# Nanobody variants against a MoaD/ThiS family protein

Target, a MoaD/ThiS family protein from a Candidatus Bathyarchaeota archaeon: MRVKVRMLGVLKKILGKDELFFDLDVSGELRLRNIIERILAEDVSLKDILLDPDLKDPRPNTIVLINGKEIGLLGGLDAIVRDGDEIILIPVVHGG

Starting nanobody, numbered sequentially along the chain: QVQLVQSGGGLVQAGGSLRLSCAASVRILSNYILGWYRQAPGKQRELVADIDDRGIRIYADSGKGRFTISRDNAKNTVYLQMNRLKPEDTAVYYCHARDERGKSFGAWGQGTQVTVSS

This is the structural model for those sequences.
Amino acid sequence: MRVKVRMLGVLKKILGKDELFFDLDVSGELRLRNIIERILAEDVSLKDILLDPDLKDPRPNTIVLINGKEIGLLGGLDAIVRDGDEIILIPVVHGG
Amino acid sequence: QVQLVQSGGGLVQAGGSLRLSCAASVRILSNYILGWYRQAPGKQRELVADIDDRGIRIYADSGKGRFTISRDNAKNTVYLQMNRLKPEDTAVYYCHARDERGKSFGAWGQGTQVTVSS
Repeated sequence: MRVKVRMLGVLKKILGKDELFFDLDVSGELRLRNIIERILAEDVSLKDILLDPDLKDPRPNTIVLINGKEIGLLGGLDAIVRDGDEIILIPVVHGG
Repeated sequence: QVQLVQSGGGLVQAGGSLRLSCAASVRILSNYILGWYRQAPGKQRELVADIDDRGIRIYADSGKGRFTISRDNAKNTVYLQMNRLKPEDTAVYYCHARDERGKSFGAWGQGTQVTVSS
């Protein structure tokens, strides 16, 4: 299973990359929460930017699209991620 | 403290292949994330690839389709197979082992120079 994750704004700046390529040998279903957790493992400074600290959910702070559709239409963090999916993470910037 | 010992670097012509190895001094816990980073002169250390205990691999764009990360838990070793090498792959490569909570809680290998001549 291969999934592309595009990161915009401050996420791109912190990671120094605009795309990450996930590759799994398992045939089971992958949930969006697994991808989010794995991205947070790349750099701990992302935690407070990517997730709302009280809700532990990206939606208040980050627009998350799977193949162009917002995850609220797909079950939120329980949204199923499939082979060839593109996930786009767009942080909501306030102030400045 | 986990100590990581690297091997496998060197000089190679463009289009060639190298396999980097990184062995841990103690048993690596199953929840560890093992990875490879690189640092070219004047640049920040950047992710090349990593692999978690569930077998989820992440690749940066620079090595996508050319590099393969693997782990052998019985040998406490992580590998990076690098194919179709390019001069821009020239850097010091570092292995890293950490738990899933973050990079700052991990250990780094000593570094291995990879030089790709055109």

All structures and binding effects described here are computed predictions rather than measurements.

Variant 1. I56Y/E100D edits the starting design, which is the first incumbent. In CDR2, Ile56 rests against target Phe22 and Leu24 and makes a backbone hydrogen bond with target Arg38, while Glu100 in CDR3 only grazes target Ala41. With these edits, the binder is predicted to grip the target far worse, and they are dropped. No reliable complex emerges. Tyrosine may be too bulky for the space at 56, but its effect cannot be separated from that of Asp100.

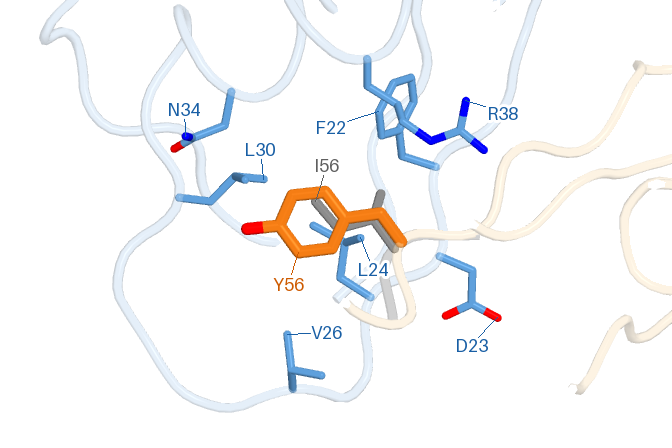
I56Y near target Phe22, Leu24 and Arg38, with the old side chain gray, the new one orange and target residues blue. Dashes in these pictures mark polar contacts in a single prediction; some don't hold up in repeat predictions, and the text doesn't count them.

Variant 2. D50Q/I51W/D52Q/I58D changes four CDR2 residues. Asp50 and Asp52 both form salt bridges with target Arg38, which Ile51 brushes, and Ile58 lies against target Leu20, Phe22, Arg38 and Glu42. If these edits are made, binding is likely to be much poorer, so the incumbent stays. The model cannot place the binder with confidence. Removing two acidic partners of Arg38 and putting a charge against a hydrophobic patch are both plausible causes.

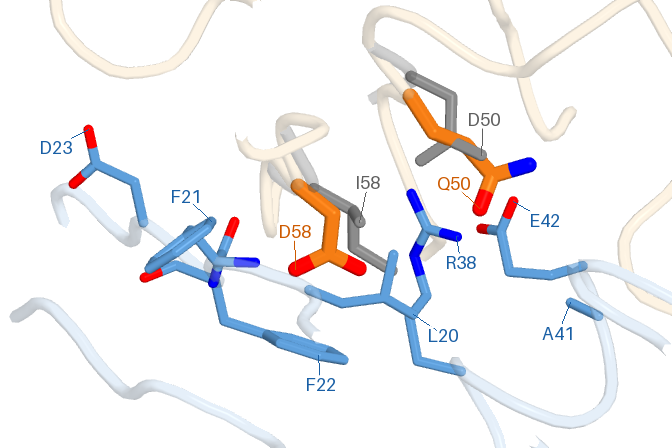
I58D and D50Q, laid onto the incumbent's pose, near target Leu20, Phe22, Arg38 and Glu42.

Variant 3. Here I51E is examined, at a CDR2 residue that has only marginal contact with target Arg38. Predicted binding is greatly diminished by it, and it is discarded. There is no dependable pose, and so faint a contact does not explain the loss. This position usually faces a nanobody's core, where a charge could unsettle CDR2.

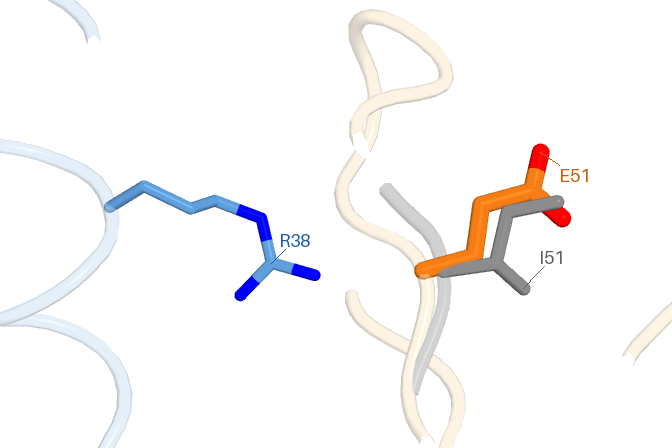
I51E, laid onto the incumbent's pose, with target Arg38.

Variant 4. I33F/I56F replaces two isoleucines with aromatic rings. Ile33 in CDR1 leans on target Arg38, and Ile56 on target Phe22 and Leu24. From what the model says, the pair likely diminishes binding severely, and neither edit is kept. The binding mode is left uncertain. Both variants with a ring at 56 fare badly, which suggests crowding, although each carries a second edit.

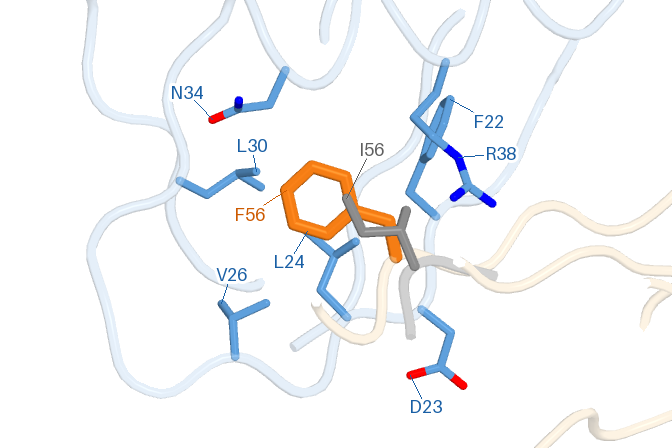
I56F among target Phe22, Leu24, Leu30 and Arg38.

Variant 5. D52W/R57K/I58F/R98N spans CDR2 and CDR3. Asp52 pairs with target Arg38, and Ile58 covers target Leu20 and Phe22. Arg57 bonds backbone to backbone with target Asp23 and forms salt bridges with both it and Asp25. Arg98 has a salt bridge to target Glu42 and a hydrogen bond to the backbone of target Ala41. In the prediction, the edits render the binder less sticky toward the target, and the incumbent stands. The binder shifts: Trp52 spreads over target Phe22, Leu24, Asn34, Ile35 and Arg38, Phe58 meets target Phe22 and Leu24, and Lys57 bonds to the backbone of target Asp25. Asn98 hardly reaches the target, and framework Glu46 loses its salt bridge to target Lys17. The new packing apparently does not repay the lost charge pairs.

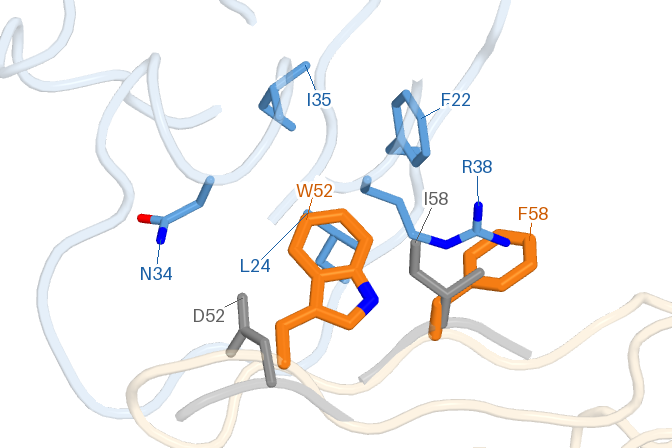
I58F and D52W, with the old binder laid onto the new pose, near target Phe22, Leu24 and Arg38.

Variant 6. R98K alters the CDR3 arginine that pairs with target Glu42 but also lies close to the like-charged target Arg38. With R98K, the binder is predicted to grip the target better, and this becomes the incumbent. Lys98 keeps the salt bridge, hydrogen-bonds to the backbone of both target Ala41 and Glu42, and no longer crowds Arg38. Its smaller charged tip probably preserves the attraction with less repulsion.

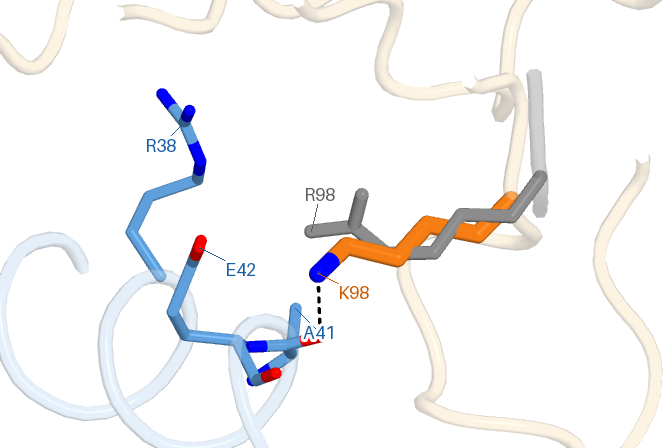
R98K beside target Arg38, Ala41 and Glu42.

Variant 7. I33H/G55A changes Ile33, which sits against target Arg38, and CDR2 Gly55, which skims target Asp23 and Leu24. If both edits are made, binding is likely to be far poorer, and they are set aside. The model settles on no clear complex. Histidine may be a worse surface for the arginine's aliphatic stem, or alanine may strain the CDR2 turn.

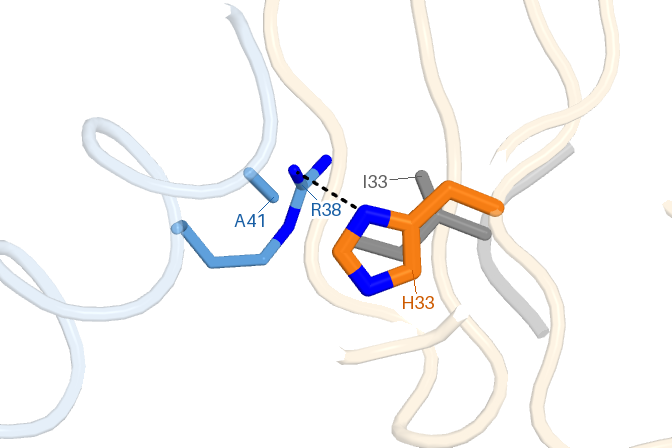
I33H near target Arg38 and Ala41.

Variant 8. Here R57G is examined. In the incumbent, Arg57 lies along target Asp23, shares a backbone hydrogen bond with it, and forms a salt bridge with target Asp25. Predicted binding is sharply diminished by the edit, so arginine stays. No trustworthy pose remains. Glycine could still make the backbone bond, so the likely costs are lost charge, lost packing and a floppier strand.

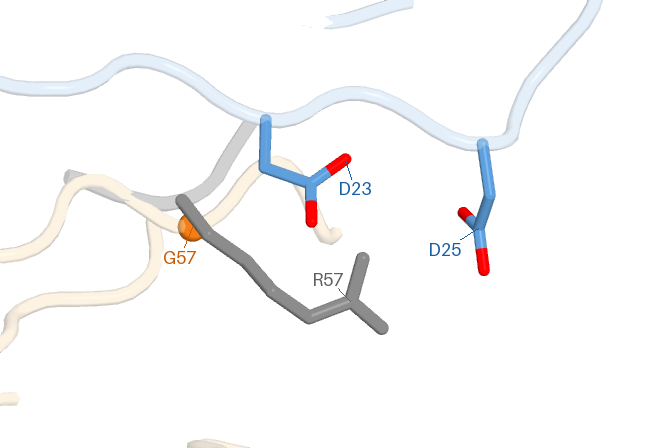
R57G, laid onto the incumbent's pose, with target Asp23 and Asp25.

Variant 9. K98S removes the lysine that engages target Glu42 and the backbone of target Ala41. From what the model says, K98S likely diminishes binding a great deal, and Lys98 is retained. The binder has no well-defined placement. Serine is short and neutral, like the asparagine of variant 5, so this position seems to need both reach and positive charge.

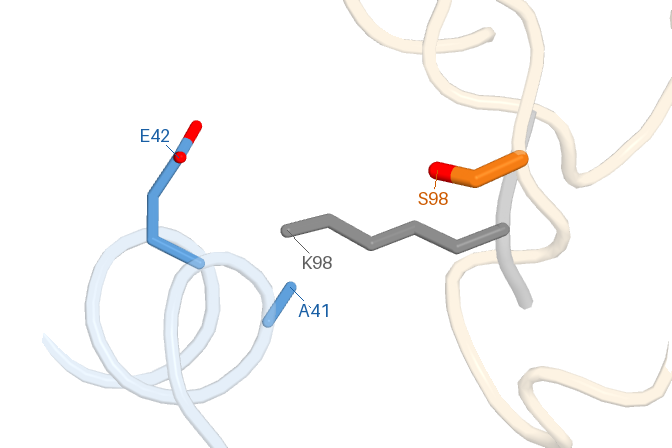
K98S near target Ala41 and Glu42.

Variant 10. I33V/R54F/G55S/Y59H edits CDR1 and CDR2. Ile33 contacts target Arg38, while Arg54 and Gly55 pass lightly by target Leu24. Tyr59 bonds backbone to backbone with target Phe21 and rests on target Asp23. The set is predicted to render the binder far less sticky toward the target and is not carried forward. Without a credible pose no single edit can be blamed, though this is another large loss involving Ile33.

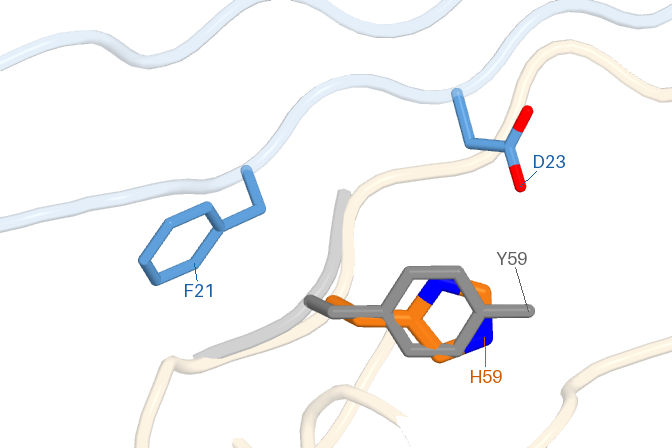
Y59H, laid onto the incumbent's pose, with target Phe21 and Asp23.

Variant 11. I56V trims one carbon from the residue that lies on target Phe22 and Leu24. With I56V, the binder is predicted to grip the target about the same, and the incumbent is unchanged. Val56 keeps both contacts and the backbone hydrogen bond with target Arg38, and now also presses against that arginine. A compact, branched side chain appears sufficient here.

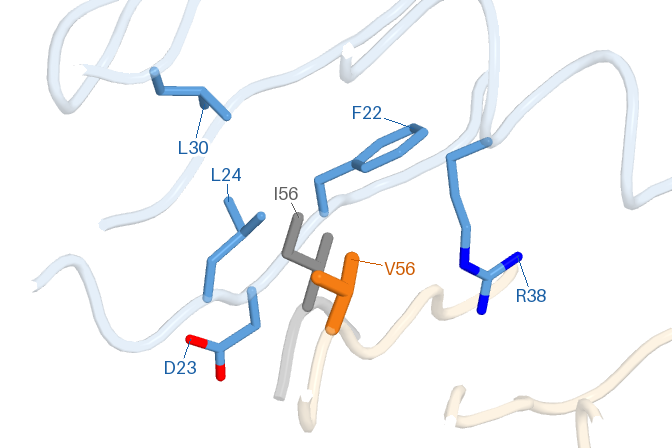
I56V among target Phe22, Leu24 and Arg38.

Variant 12. L34I/I56V/I58M/Y59F makes four conservative edits. Leu34 in CDR1 has no lasting target contact. Ile56 touches target Phe22 and Leu24, Ile58 touches target Leu20, Phe22 and Arg38, and Tyr59 adjoins target Phe21 and Asp23. If these edits are made, binding is likely to be better, and all four enter the incumbent. Val56 trades Phe22 for target Leu30, Met58 keeps the same partners, and Phe59 keeps the backbone bond to Phe21 but leaves Asp23. Ile34 stays off the interface. Framework Tyr37 gains contact with target Glu42, while Lys98 loses its bond to that residue's backbone. Since I56V alone is neutral, the gain presumably involves the other edits, perhaps through a closer hydrophobic fit.

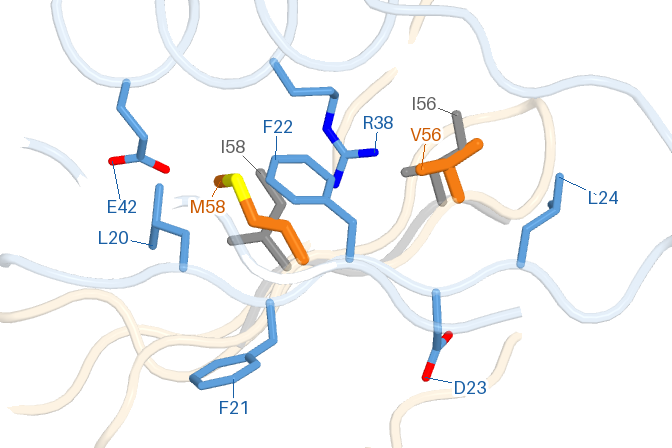
I58M and I56V near target Leu20, Phe22, Leu24 and Arg38.

Variant 13. Here R57K is examined, where the arginine now forms salt bridges with both target Asp23 and Asp25. Predicted binding is essentially unaffected by it, and Arg57 stays. Lys57 keeps the backbone bond and packing with Asp23, plus the salt bridge to Asp25. In this setting, either long, positive side chain seems adequate.

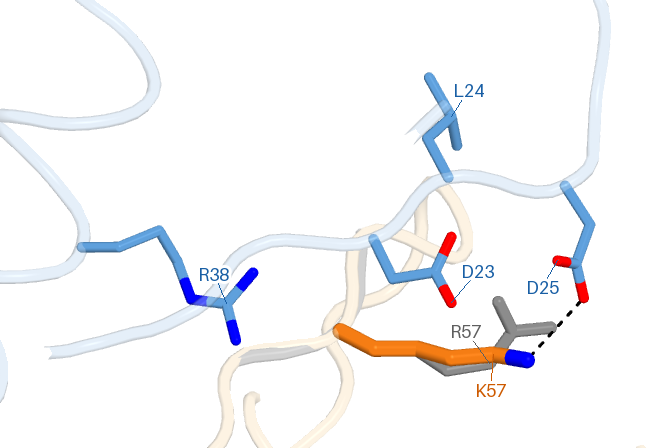
R57K beside target Asp23 and Asp25.

Variant 14. I33E/R54F/R57I/E100A touches all three CDRs. Ile33 lies on target Arg38, Arg54 lies on target Asn34, Arg57 pairs with target Asp23 and Asp25, and Glu100 just reaches target Glu37 and Ala41. From what the model says, the combination likely diminishes binding heavily, and it is dropped. No convincing complex forms. Losing the charge at 57 fits the R57G result, but the other edits may contribute.

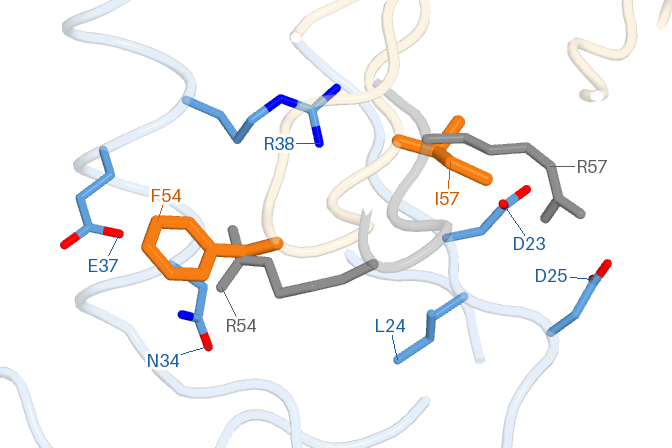
R57I and R54F, laid onto the incumbent's pose, near target Asp23, Asp25 and Asn34.

Variant 15. G55N adds a side chain where CDR2 glances off target Asp23 and Leu24. In the model, it renders the binder no more or less sticky toward the target, so Gly55 remains. Asn55 makes the same faint contacts. Asparagine tolerates glycine-like backbone angles better than most residues, which may let the turn keep its shape.

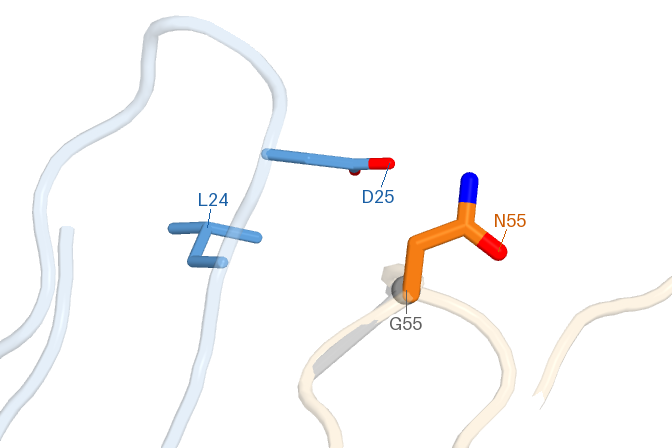
G55N near target Leu24 and Asp25.

Variant 16. R54I/K103H replaces Arg54, which rests on target Asn34, and CDR3 Lys103, which has no persistent target contact. With these edits, the binder is predicted to grip the target better, and both join the incumbent. Ile54 only brushes target Leu24, Val26 and Asn34, and His103 stays clear of the target. The gains lie around target Asp25: Gly55 forms a backbone-to-backbone hydrogen bond with it, Ile51 packs against it, and Arg57 exchanges its salt bridge there for packing. CDR2 seems to settle closer to this loop, though neither edit is tested alone.

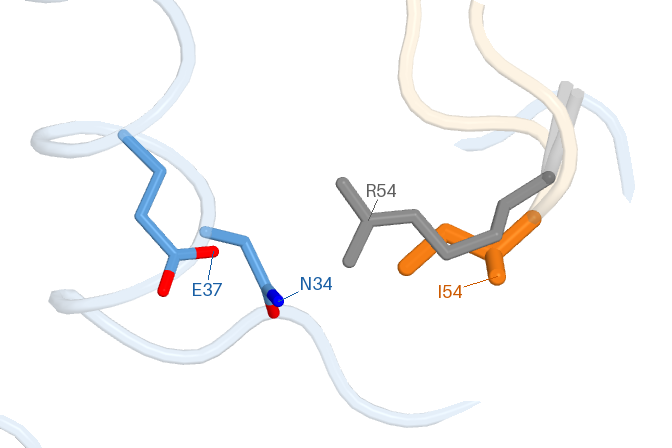
R54I near target Asn34 and Glu37.

Variant 17. I28L/L29E changes two CDR1 residues that make no regular contact with the target. If they are made, binding is likely to be comparable, and the incumbent holds. Leu28 and Glu29 also stay off the interface, which probably explains why even a new charge matters little.

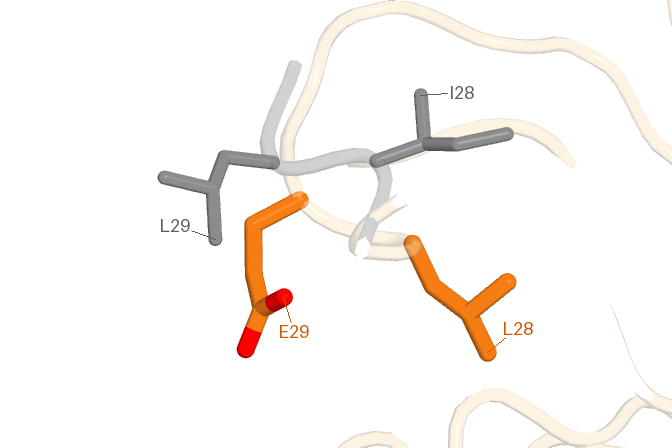
I28L and L29E, with the old binder laid onto the new pose and no target residue close enough to draw.

Variant 18. Here R57K is examined on the current incumbent, whose Arg57 lies against target Asp23 and Asp25 and forms a salt bridge with Asp23. Predicted binding is diminished by it, and arginine is kept. Lys57 retains the backbone bond to Asp23 but moves the salt bridge to Asp25. The contacts of Ile51 and Gly55 with Asp25 vanish, as does that of Met58 with target Glu42. Arginine probably supports the closer CDR2 fit, which is not yet there to lose in variant 13.

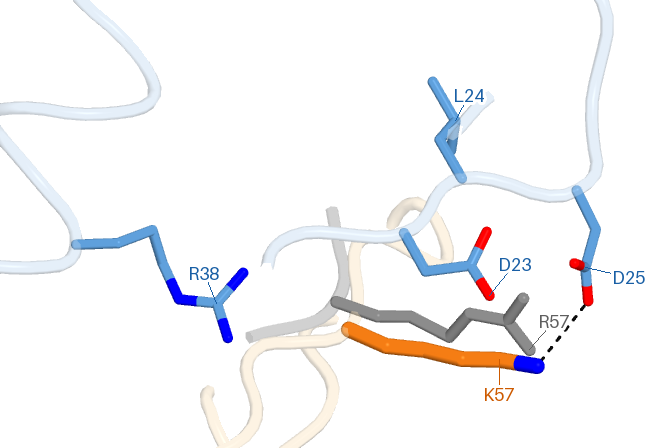
R57K near target Asp23, Leu24 and Asp25.

The best design overall is variant 16, carrying L34I/R54I/I56V/I58M/Y59F/R98K/K103H. Its interface is modelled with confidence, and its predicted binding is far better than that of the starting design.

Final sequence: QVQLVQSGGGLVQAGGSLRLSCAASVRILSNYIIGWYRQAPGKQRELVADIDDIGVRMFADSGKGRFTISRDNAKNTVYLQMNRLKPEDTAVYYCHAKDERGHSFGAWGQGTQVTVSS

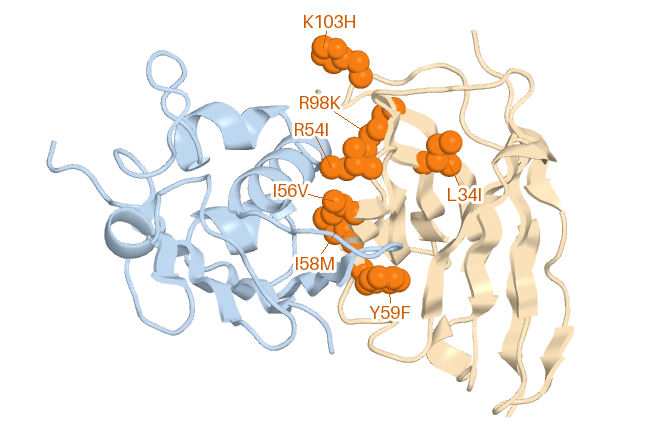
The final complex, with the target pale blue, the binder pale orange and side chains that differ from the start as orange spheres.

Against this target, the predictions favor a CDR2 that runs alongside the target's strand and the loop after it, with backbone hydrogen bonds from binder positions 59, 57 and 55 to target Phe21, Asp23 and Asp25. The hydrophobic surface of target Leu20, Phe22, Leu24 and Leu30 suits valine or isoleucine at 56 and methionine or isoleucine at 58, with phenylalanine at 59 against target Phe21.

They also favor matched charges. Target Arg38 is held by binder Asp50 and Asp52, with Ile33 packed against it. Target Asp23 and Asp25 call for a long, positive residue at 57, preferably arginine. Target Glu42 is best served by lysine at 98, joined by a hydrogen bond from binder Tyr37, and target Lys17 pairs with binder Glu46.

The clearest things to avoid, by prediction, are glutamate at 51, glycine at 57 and serine at 98. Rings at 56, replacements of Ile33 and loss of the Asp50 or Asp52 charge also accompany poorer predicted binding, but only in variants with several edits.